Researcher: The target is a bacteriocin immunity protein from Lactobacillaceae: MFKTADKRKYLLDFLEKHPNLNHDEKKVISDTINSLNEPKVLPYREMTAMTNELQKLSLYGKLSDDGKILLKQLNRSNWFFGLYYNIRFFG

The starting nanobody, numbered sequentially along its chain, is: QVQLQESGGGLVQAGGSLRLSCAASGRTFRILAVGWFRQAPGKEREFVATVLLETGSKVYADFVKGRFTLSRDNAKNMVYLQMNSLKPEDTAVYYCGASRLFDLLLSASDVDYWGQGTQVTVSS

Co-folded model of the target and the binder:
């Protein structure tokens, strides 16, 4: 439903603005950018998978300050879309 | 799954110029960065320059000092290294390396695909 190009641009912009992301974070985000180029990909699924990987890094104490910013943004977005979707389509 | 082919190397007199090309083929949509590296005989492979393909952002090693210019043509899957004011110490095999990592500070270990290399020889 959401455009793949918008998600890719968001991640590319984030990487450019946050050079202090660590190698693990850059790898997770870069892998997601590449996955969003795959045919017939569902952008929201790829973004959720990335969010889960970042949550794993958080559990192991491996998120940088900038990684925490990204995870917070993603968690707010996922919660909002989940709530909105349930209200509109399932009652 | 990505093949890289360098070209444009050769013999040149000190002060001269060469333009190296890196042609990419295969599943290039997975490549986010391309770097140039060089290796002189008996030395470690050393970083020269990186470009981020989506944004065009670039970084150069300090020894370049404005003599080399990196450019890209995404439509043709080409990356170019224009080398000017060449010195004998620039003599090396030059390699392009492609990475799935979006990071200007590529090390050789971050490179996923290497080209075969092209020889640059600068005579006094």
């Amino acid at each position: 439903m959401f455009k793949t190009a918008d998600k890719r641009k968001y991640l590319l912009d984030f990487l450019e603005k946050h050079p202090n992301l660590n190698h693990d974070e850059k790898k997770v985000i870069s892998d997601t950018i590449n996955s969003l180029n795959e045919p017939k990909v569902l952008p929201y699924r790829e973004m959720t998978a990335m969010t889960n990987e970042l949550q794993k890094l958080s559990l192991y104490g491996k998120l940088s300050d900038d990684g925490k910013i990204l995870l917070k943004q993603l968690n707010r977005s996922n919660w909002f879309f989940g709530l909105y979707y349930n209200i509109r389509f399932f009652g | 799954q990505v093949q890289l082919q360098e070209s444009g190397g050769g013999l040149v007199q000190a002060g001269g110029s060469l333009r190296l090309s890196c042609a990419a083929s295969g599943r290039t949509f997975r490549i986010l960065a391309v770097g140039w590296f060089r290796q002189a005989p008996g030395k470690e492979r050393e970083f020269v320059a990186t470009v981020l393909l989506e944004t065009g952002s670039k970084v150069y090693a300090d020894f370049v000092k404005g003599r080399f210019t990196l450019s890209r043509d995404n439509a043709k899957n080409m990356v170019y290294l224009q080398m000017n004011s060449l010195k004998p110490e620039d003599t090396a095999v030059y390699y392009c390396g492609a990475s799935r990592l979006f990071d200007l500070l590529l090390s050789a270990s971050d490179v996923d695909y290497w080209g075969q290399g092209t020889q640059v020889t600068v005579s006094s």

Modeller: All structures and binding changes here are computed, not measured, and reflect how a prediction model rates each variant's interface.

Researcher: In the binder, Leu32 rests against the target's Ser30, Ile33 and Asn34, while Glu54 pairs with its Arg8 and touches Leu12. Would dropping L32H+E54N from the panel mean missing a better binder?

Modeller: No, drop it; predicted binding declines sharply, and no reliable complex emerges. Histidine makes a hydrophobic contact polar, and asparagine cannot form the salt bridge. Either could be responsible.

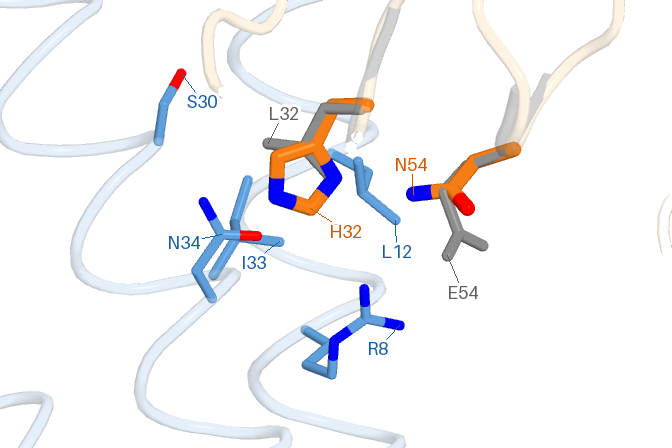
L32H+E54N overlaid on the earlier pose near target Arg8, Ser30 and Ile33, with old side chains gray, new ones orange and target residues blue. Each close-up shows one of several predicted models, with close polar atoms joined by dashes; the text follows the consensus of the predictions, so the two can differ.

Researcher: In CDR3, Leu101 lies against target Lys26 and Lys27, and Asp110 hydrogen-bonds to target His23. Tell me if E54L+L101I+D110N compromises binding.

Modeller: Yes, predicted binding is badly compromised, with no dependable placement. Removing two negative charges facing a basic surface may be costly, though isoleucine's branching could also disturb the fit.

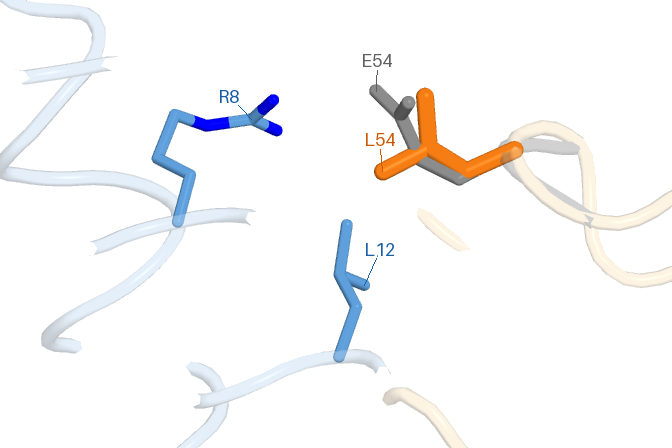
E54L overlaid on the earlier pose beside target Arg8 and Leu12.

Researcher: Phe29 in CDR1 contacts target Asn37 and Glu38, with a backbone hydrogen bond to Asn37. Arg100 bonds through its backbone to target Asn34 but sits near the like-charged Lys27. Determine whether binding rises after F29N+R100K.

Modeller: Yes, it is predicted to rise, making this the best design so far. Both backbone bonds survive, and the binder's Arg30 now leans on Asn34. Lys100 is still positive but no longer sits close to Lys27, which may ease repulsion. The ring at 29 seems dispensable, though I can't separate the two effects.

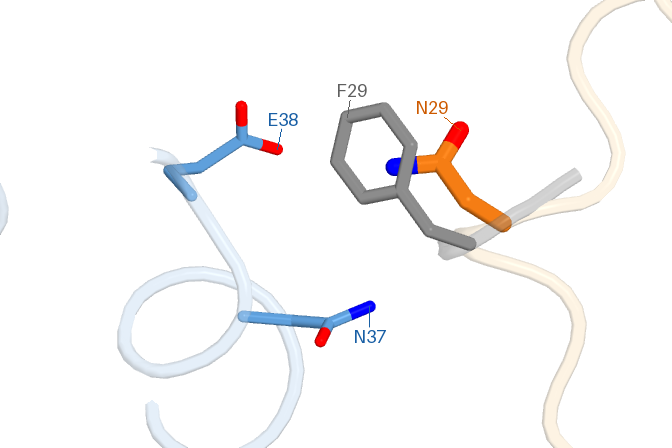
F29N beside target Asn37 and Glu38.

Researcher: Ser57 in CDR2 hydrogen-bonds to target Glu16. Phe102 covers target Leu12, Leu15 and Glu16, its backbone bonding to Ser30, and Asn29 holds Asn37. Which direction does affinity move with N29S+S57R+F102Y?

Modeller: Downward, in the prediction, so this mutant is set aside. Arg57 gains a salt bridge and Tyr102 a hydrogen bond, both to Glu16. However, the binder's Thr55 loses hold of Glu16, and Ser29 only grazes Asn34 and Asn37. Those losses may outweigh the gains.

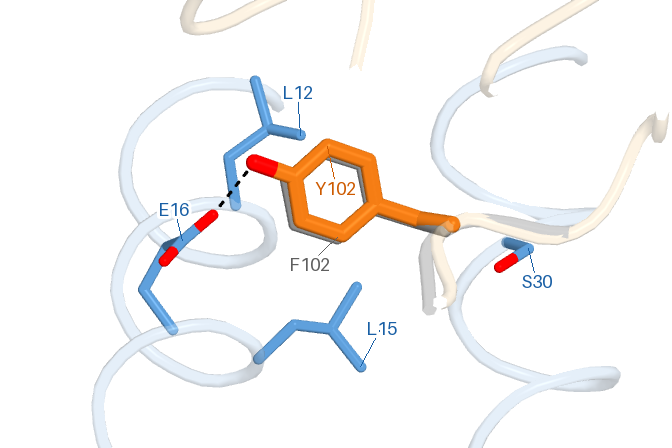
F102Y among target Leu12, Leu15, Glu16 and Ser30.

Researcher: The binder's Arg30 lies against target Asn34, bonds to it through the backbone, and forms a salt bridge with Glu38. Ala108 has no lasting contact. What happens to binding in R30N+A108L?

Modeller: It likely drops a long way, as the model finds no convincing arrangement. The lost salt bridge could matter, or a bulkier residue at 108 could reshape CDR3.

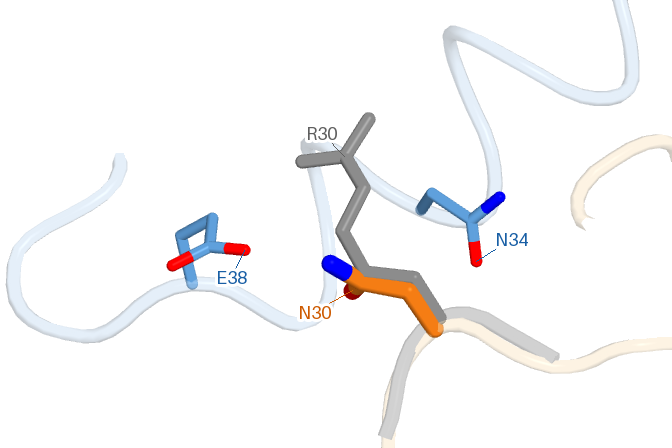
R30N overlaid on the earlier pose near target Asn34 and Glu38.

Researcher: The binder's Glu54 and Asp103 form salt bridges with target Arg8 and Lys26, respectively. I'm tempted to drop E54D+D103E. Would I miss a better binder?

Modeller: No, expected binding is far weaker, and the docking is uncertain. Both charges remain, but one side chain shortens and the other lengthens. I infer that reach matters for at least one of these bridges.

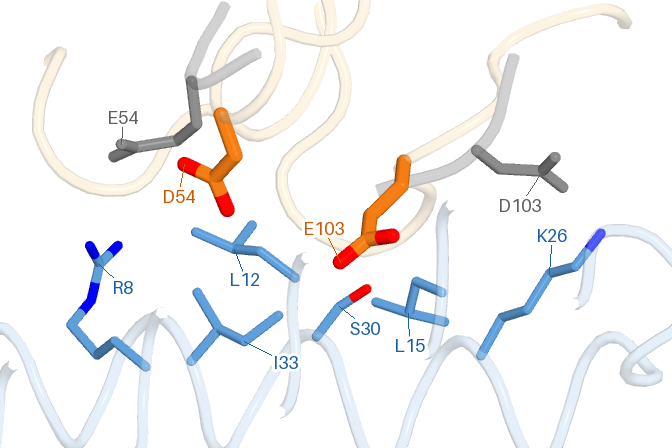
E54D+D103E overlaid on the earlier pose near target Arg8, Leu12 and Lys26.

Researcher: Leu32, Leu101 and Phe102 provide the binder's hydrophobic contacts around target Ile33, Lys26 and Leu15, respectively. Tell me if L32S+L101F+F102Y compromises binding.

Modeller: Yes, severely; no trustworthy complex is predicted. Serine removes most of the greasy surface at 32, while phenylalanine may crowd the target's lysines. Tyr102 fitted in an earlier mutant, so I suspect the other two.

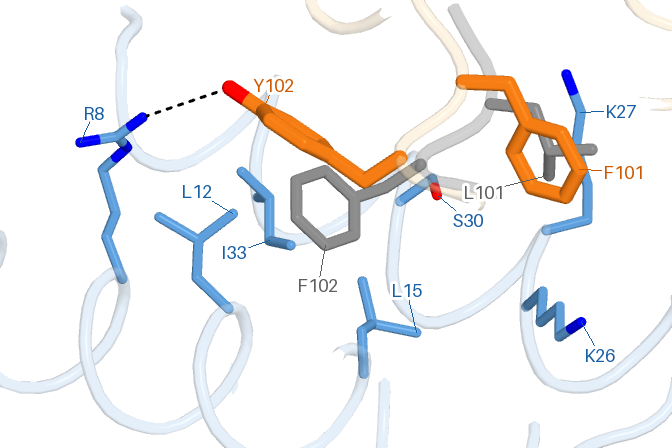
L101F+F102Y near target Leu12, Leu15, Lys26 and Lys27.

Researcher: Take the binder's Arg30, paired with target Glu38, its Leu32 on Ile33, and its Ser57 bonded to Glu16. Does binding rise after R30K+L32F+S57L?

Modeller: No, modelled binding falls steeply, leaving no credible pose. Lysine preserves the charge, but phenylalanine may be too bulky against the target helix, and a leucine side chain cannot hydrogen-bond to Glu16.

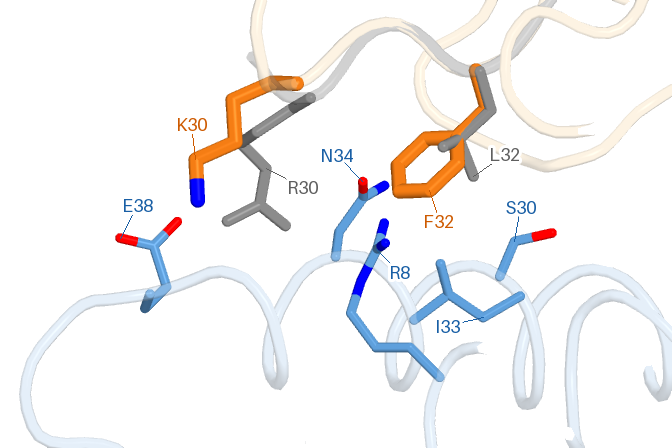
R30K+L32F overlaid on the earlier pose near target Ile33, Asn34 and Glu38.

Researcher: Leu52 in CDR2 only brushes target Glu16, whereas Leu32 and Leu101 sit against the helix running through target Lys26 and Ile33. Which way does affinity move with L32Y+L52W+L101I?

Modeller: Far downward, by prediction, with no settled binding mode. Two large rings may overfill the space between the loops and the target, though Ile101 could contribute too. The best design so far remains F29N+R100K.

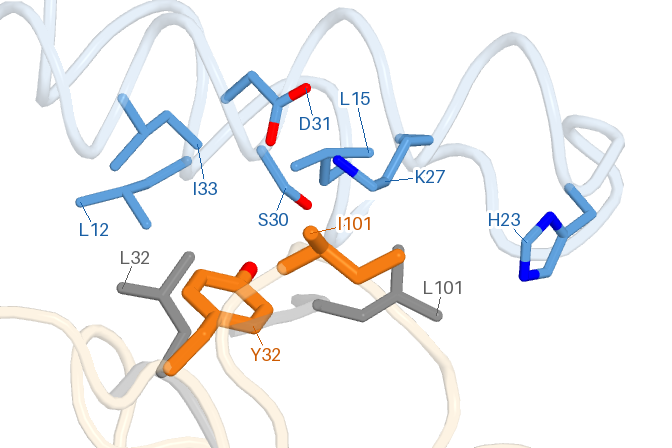
L32Y+L101I overlaid on the earlier pose near target Lys27, Ser30 and Ile33.

Researcher: Arg30 still engages target Asn34 and Glu38, Ser57 bonds to Glu16, and Phe102 covers Leu12 and Leu15. What happens in R30N+S57R+F102Y?

Modeller: Binding likely goes up, and this becomes the best design so far. Asn30 keeps the Asn34 contacts and trades the Glu38 salt bridge for a hydrogen bond. Arg57 lies along Glu16 and pairs with its charge. Tyr102 retains the ring's contacts while its hydroxyl offers Glu16 a hydrogen bond.

Surrounding that acid with donors plausibly helps. Since all three mutations appeared in weaker mutants, suspicion there shifts toward their companions, including A108L and N29S.

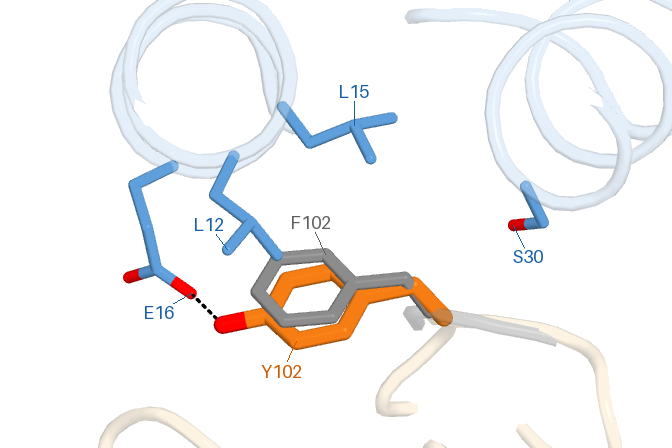
F102Y against target Leu12, Leu15, Glu16 and Ser30.

Researcher: The binder's Asn29 makes a backbone bond to target Asn37, and its Lys58 has no consistent contact. Would skipping N29S+K58T mean missing a better binder?

Modeller: No, it is predicted to bind about the same, so neither mutation is kept. Ser29 preserves the bond, which needs no particular side chain, and Thr58 makes no stable contact. Serine at 29 is thus tolerated here, and its part in the earlier decline may depend on its neighbours.

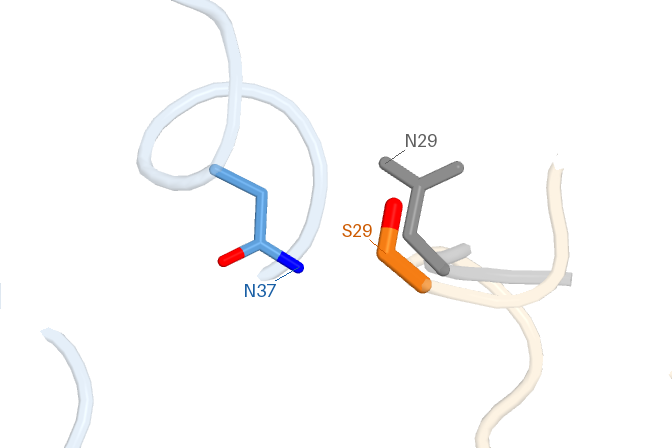
N29S beside target Asn37.

Researcher: The binder's Arg57 and Tyr102 both engage target Glu16, while Leu101 rests on Lys26 and Lys27. Tell me if R57Q+L101Q+Y102F compromises binding.

Modeller: Yes, heavily, according to the model, which cannot place it with confidence. Glu16 loses a charged partner and a hydroxyl, and position 101 turns polar. Earlier designs docked with Phe102 and a neutral residue at 57, so losing the leucine may matter most.

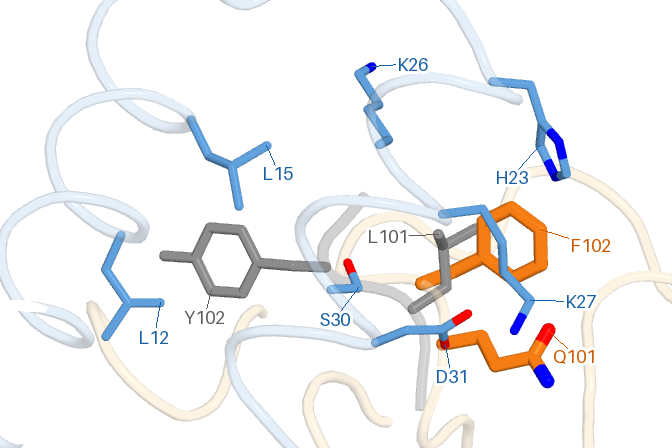
L101Q+Y102F overlaid on the earlier pose near target Leu15, Lys26 and Lys27.

Researcher: Leu32 contacts target Ile33, Leu101 the two lysines, and Asp110 His23. Determine whether binding rises after L32P+L101R+D110N.

Modeller: No, computed binding plunges, and the complex is unresolved. Proline constrains the backbone and removes an amide hydrogen. Arginine brings positive charge toward Lys26 and Lys27 just as an acid disappears. Any of these could hurt.

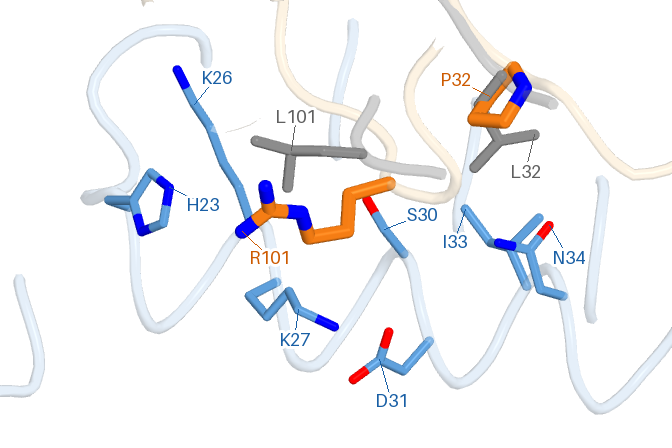
L32P+L101R overlaid on the earlier pose near target Lys26, Lys27 and Ile33.

Researcher: Thr55 in CDR2 leans on target Glu16, and Leu105 in CDR3 has no persistent contact. Where does affinity go with T55N+L105N?

Modeller: Upward, the model predicts, so both mutations join the best design so far. Asn55 hydrogen-bonds to Glu16, and an amide donor plausibly suits that carboxylate. Asn105 makes no regular contact, so the contacts cannot explain any contribution it makes.

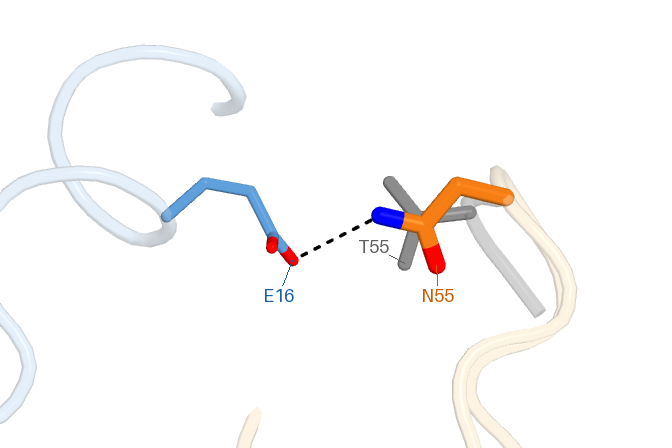
T55N beside target Glu16.

Researcher: Leu52 skims target Glu16, Tyr102 bonds to it while covering Leu12 and Leu15, and Asp110 bonds to His23. What happens in L52A+Y102F+D110G?

Modeller: Binding likely falls substantially, and no firm pose is found. The side chains bonding to Glu16 from 102 and to His23 from 110 lose their polar groups. Glycine may also loosen CDR3, and Leu52 might support the loops despite its slight target contact.

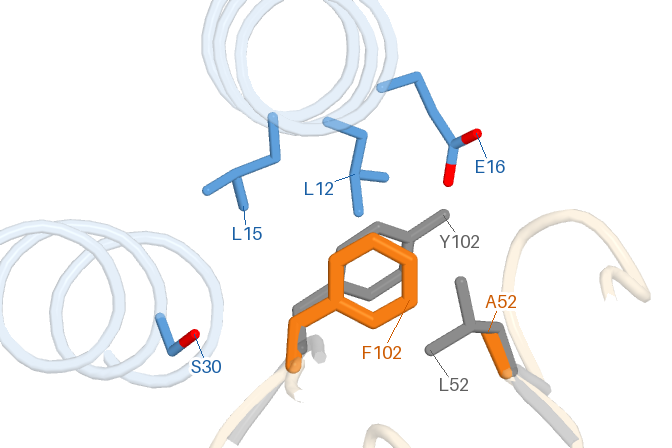
L52A+Y102F overlaid on the earlier pose near target Leu12, Leu15 and Glu16.

Researcher: The binder's Asn30 lies against target Asn34 and bonds to it through the backbone. Leu32 touches target Ser30, Ile33 and Asn34. Would dropping N30S+L32H mean missing a better binder?

Modeller: No, predicted binding declines greatly. The binder's new Ser30 still touches Asn34 but loses the backbone bond, and His32 exchanges the leucine's packing for a hydrogen bond to Asn34. In CDR2, Glu54 loses Arg8 and Leu12, and Arg57 no longer lies along Glu16. These distant losses suggest that CDR1 helps seat the whole nanobody.

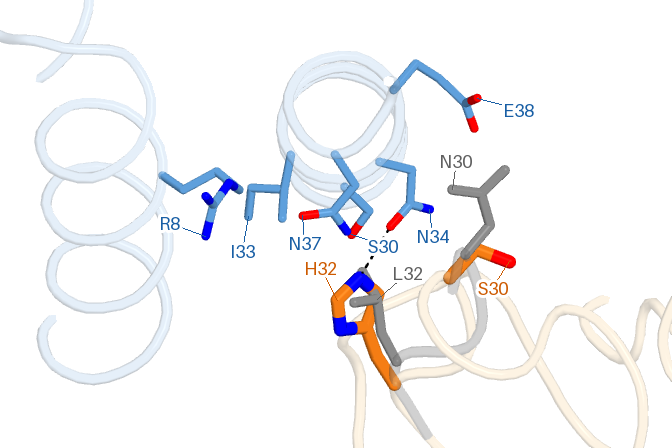
N30S+L32H near target Ser30, Ile33 and Asn34.

Researcher: Which design is best overall?

Modeller: The one carrying F29N+R30N+T55N+S57R+R100K+F102Y+L105N. It is predicted to bind far better than the start, with a confidently modelled interface: QVQLQESGGGLVQAGGSLRLSCAASGRTNNILAVGWFRQAPGKEREFVATVLLENGRKVYADFVKGRFTLSRDNAKNMVYLQMNSLKPEDTAVYYCGASKLYDLNLSASDVDYWGQGTQVTVSS

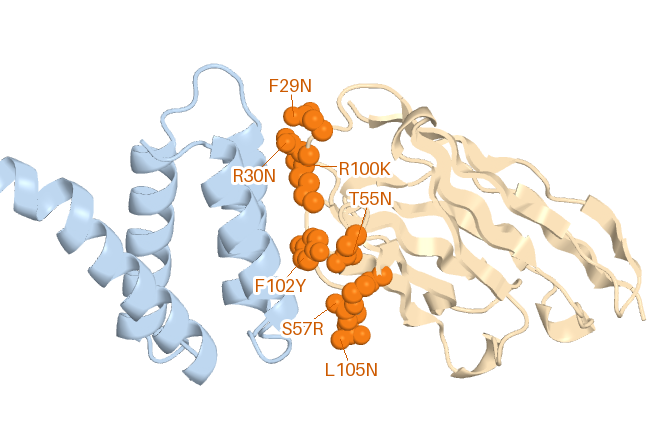
The whole final complex, with the target pale blue, the binder pale orange and the changed side chains as orange spheres.

Researcher: What does this target want from a binder?

Modeller: The predictions favor a hydrophobic core with well-placed polar partners. Binder Leu32 fits against target Ser30, Ile33 and Asn34, Leu101 lies along Lys26 and Lys27, and an aromatic ring at 102 covers Leu12 and Leu15. Target Glu16 suits donors and positive charge, supplied by Asn55, Arg57 and Tyr102.

Binder acids Glu54, Asp103 and Asp110 meet target Arg8, Lys26 and His23, respectively, and binder Arg27 pairs with Glu38. The backbones at 29, 30 and 100 hold target Asn37 and Asn34, with asparagine at the first two and lysine at 100 in the favored design.

The predictions argue against replacing Leu32, Leu52 or Leu101, neutralizing or resizing the acids, and adding positive charge near the target's lysines. Those mutations always came with others, so the case against any single one remains an inference.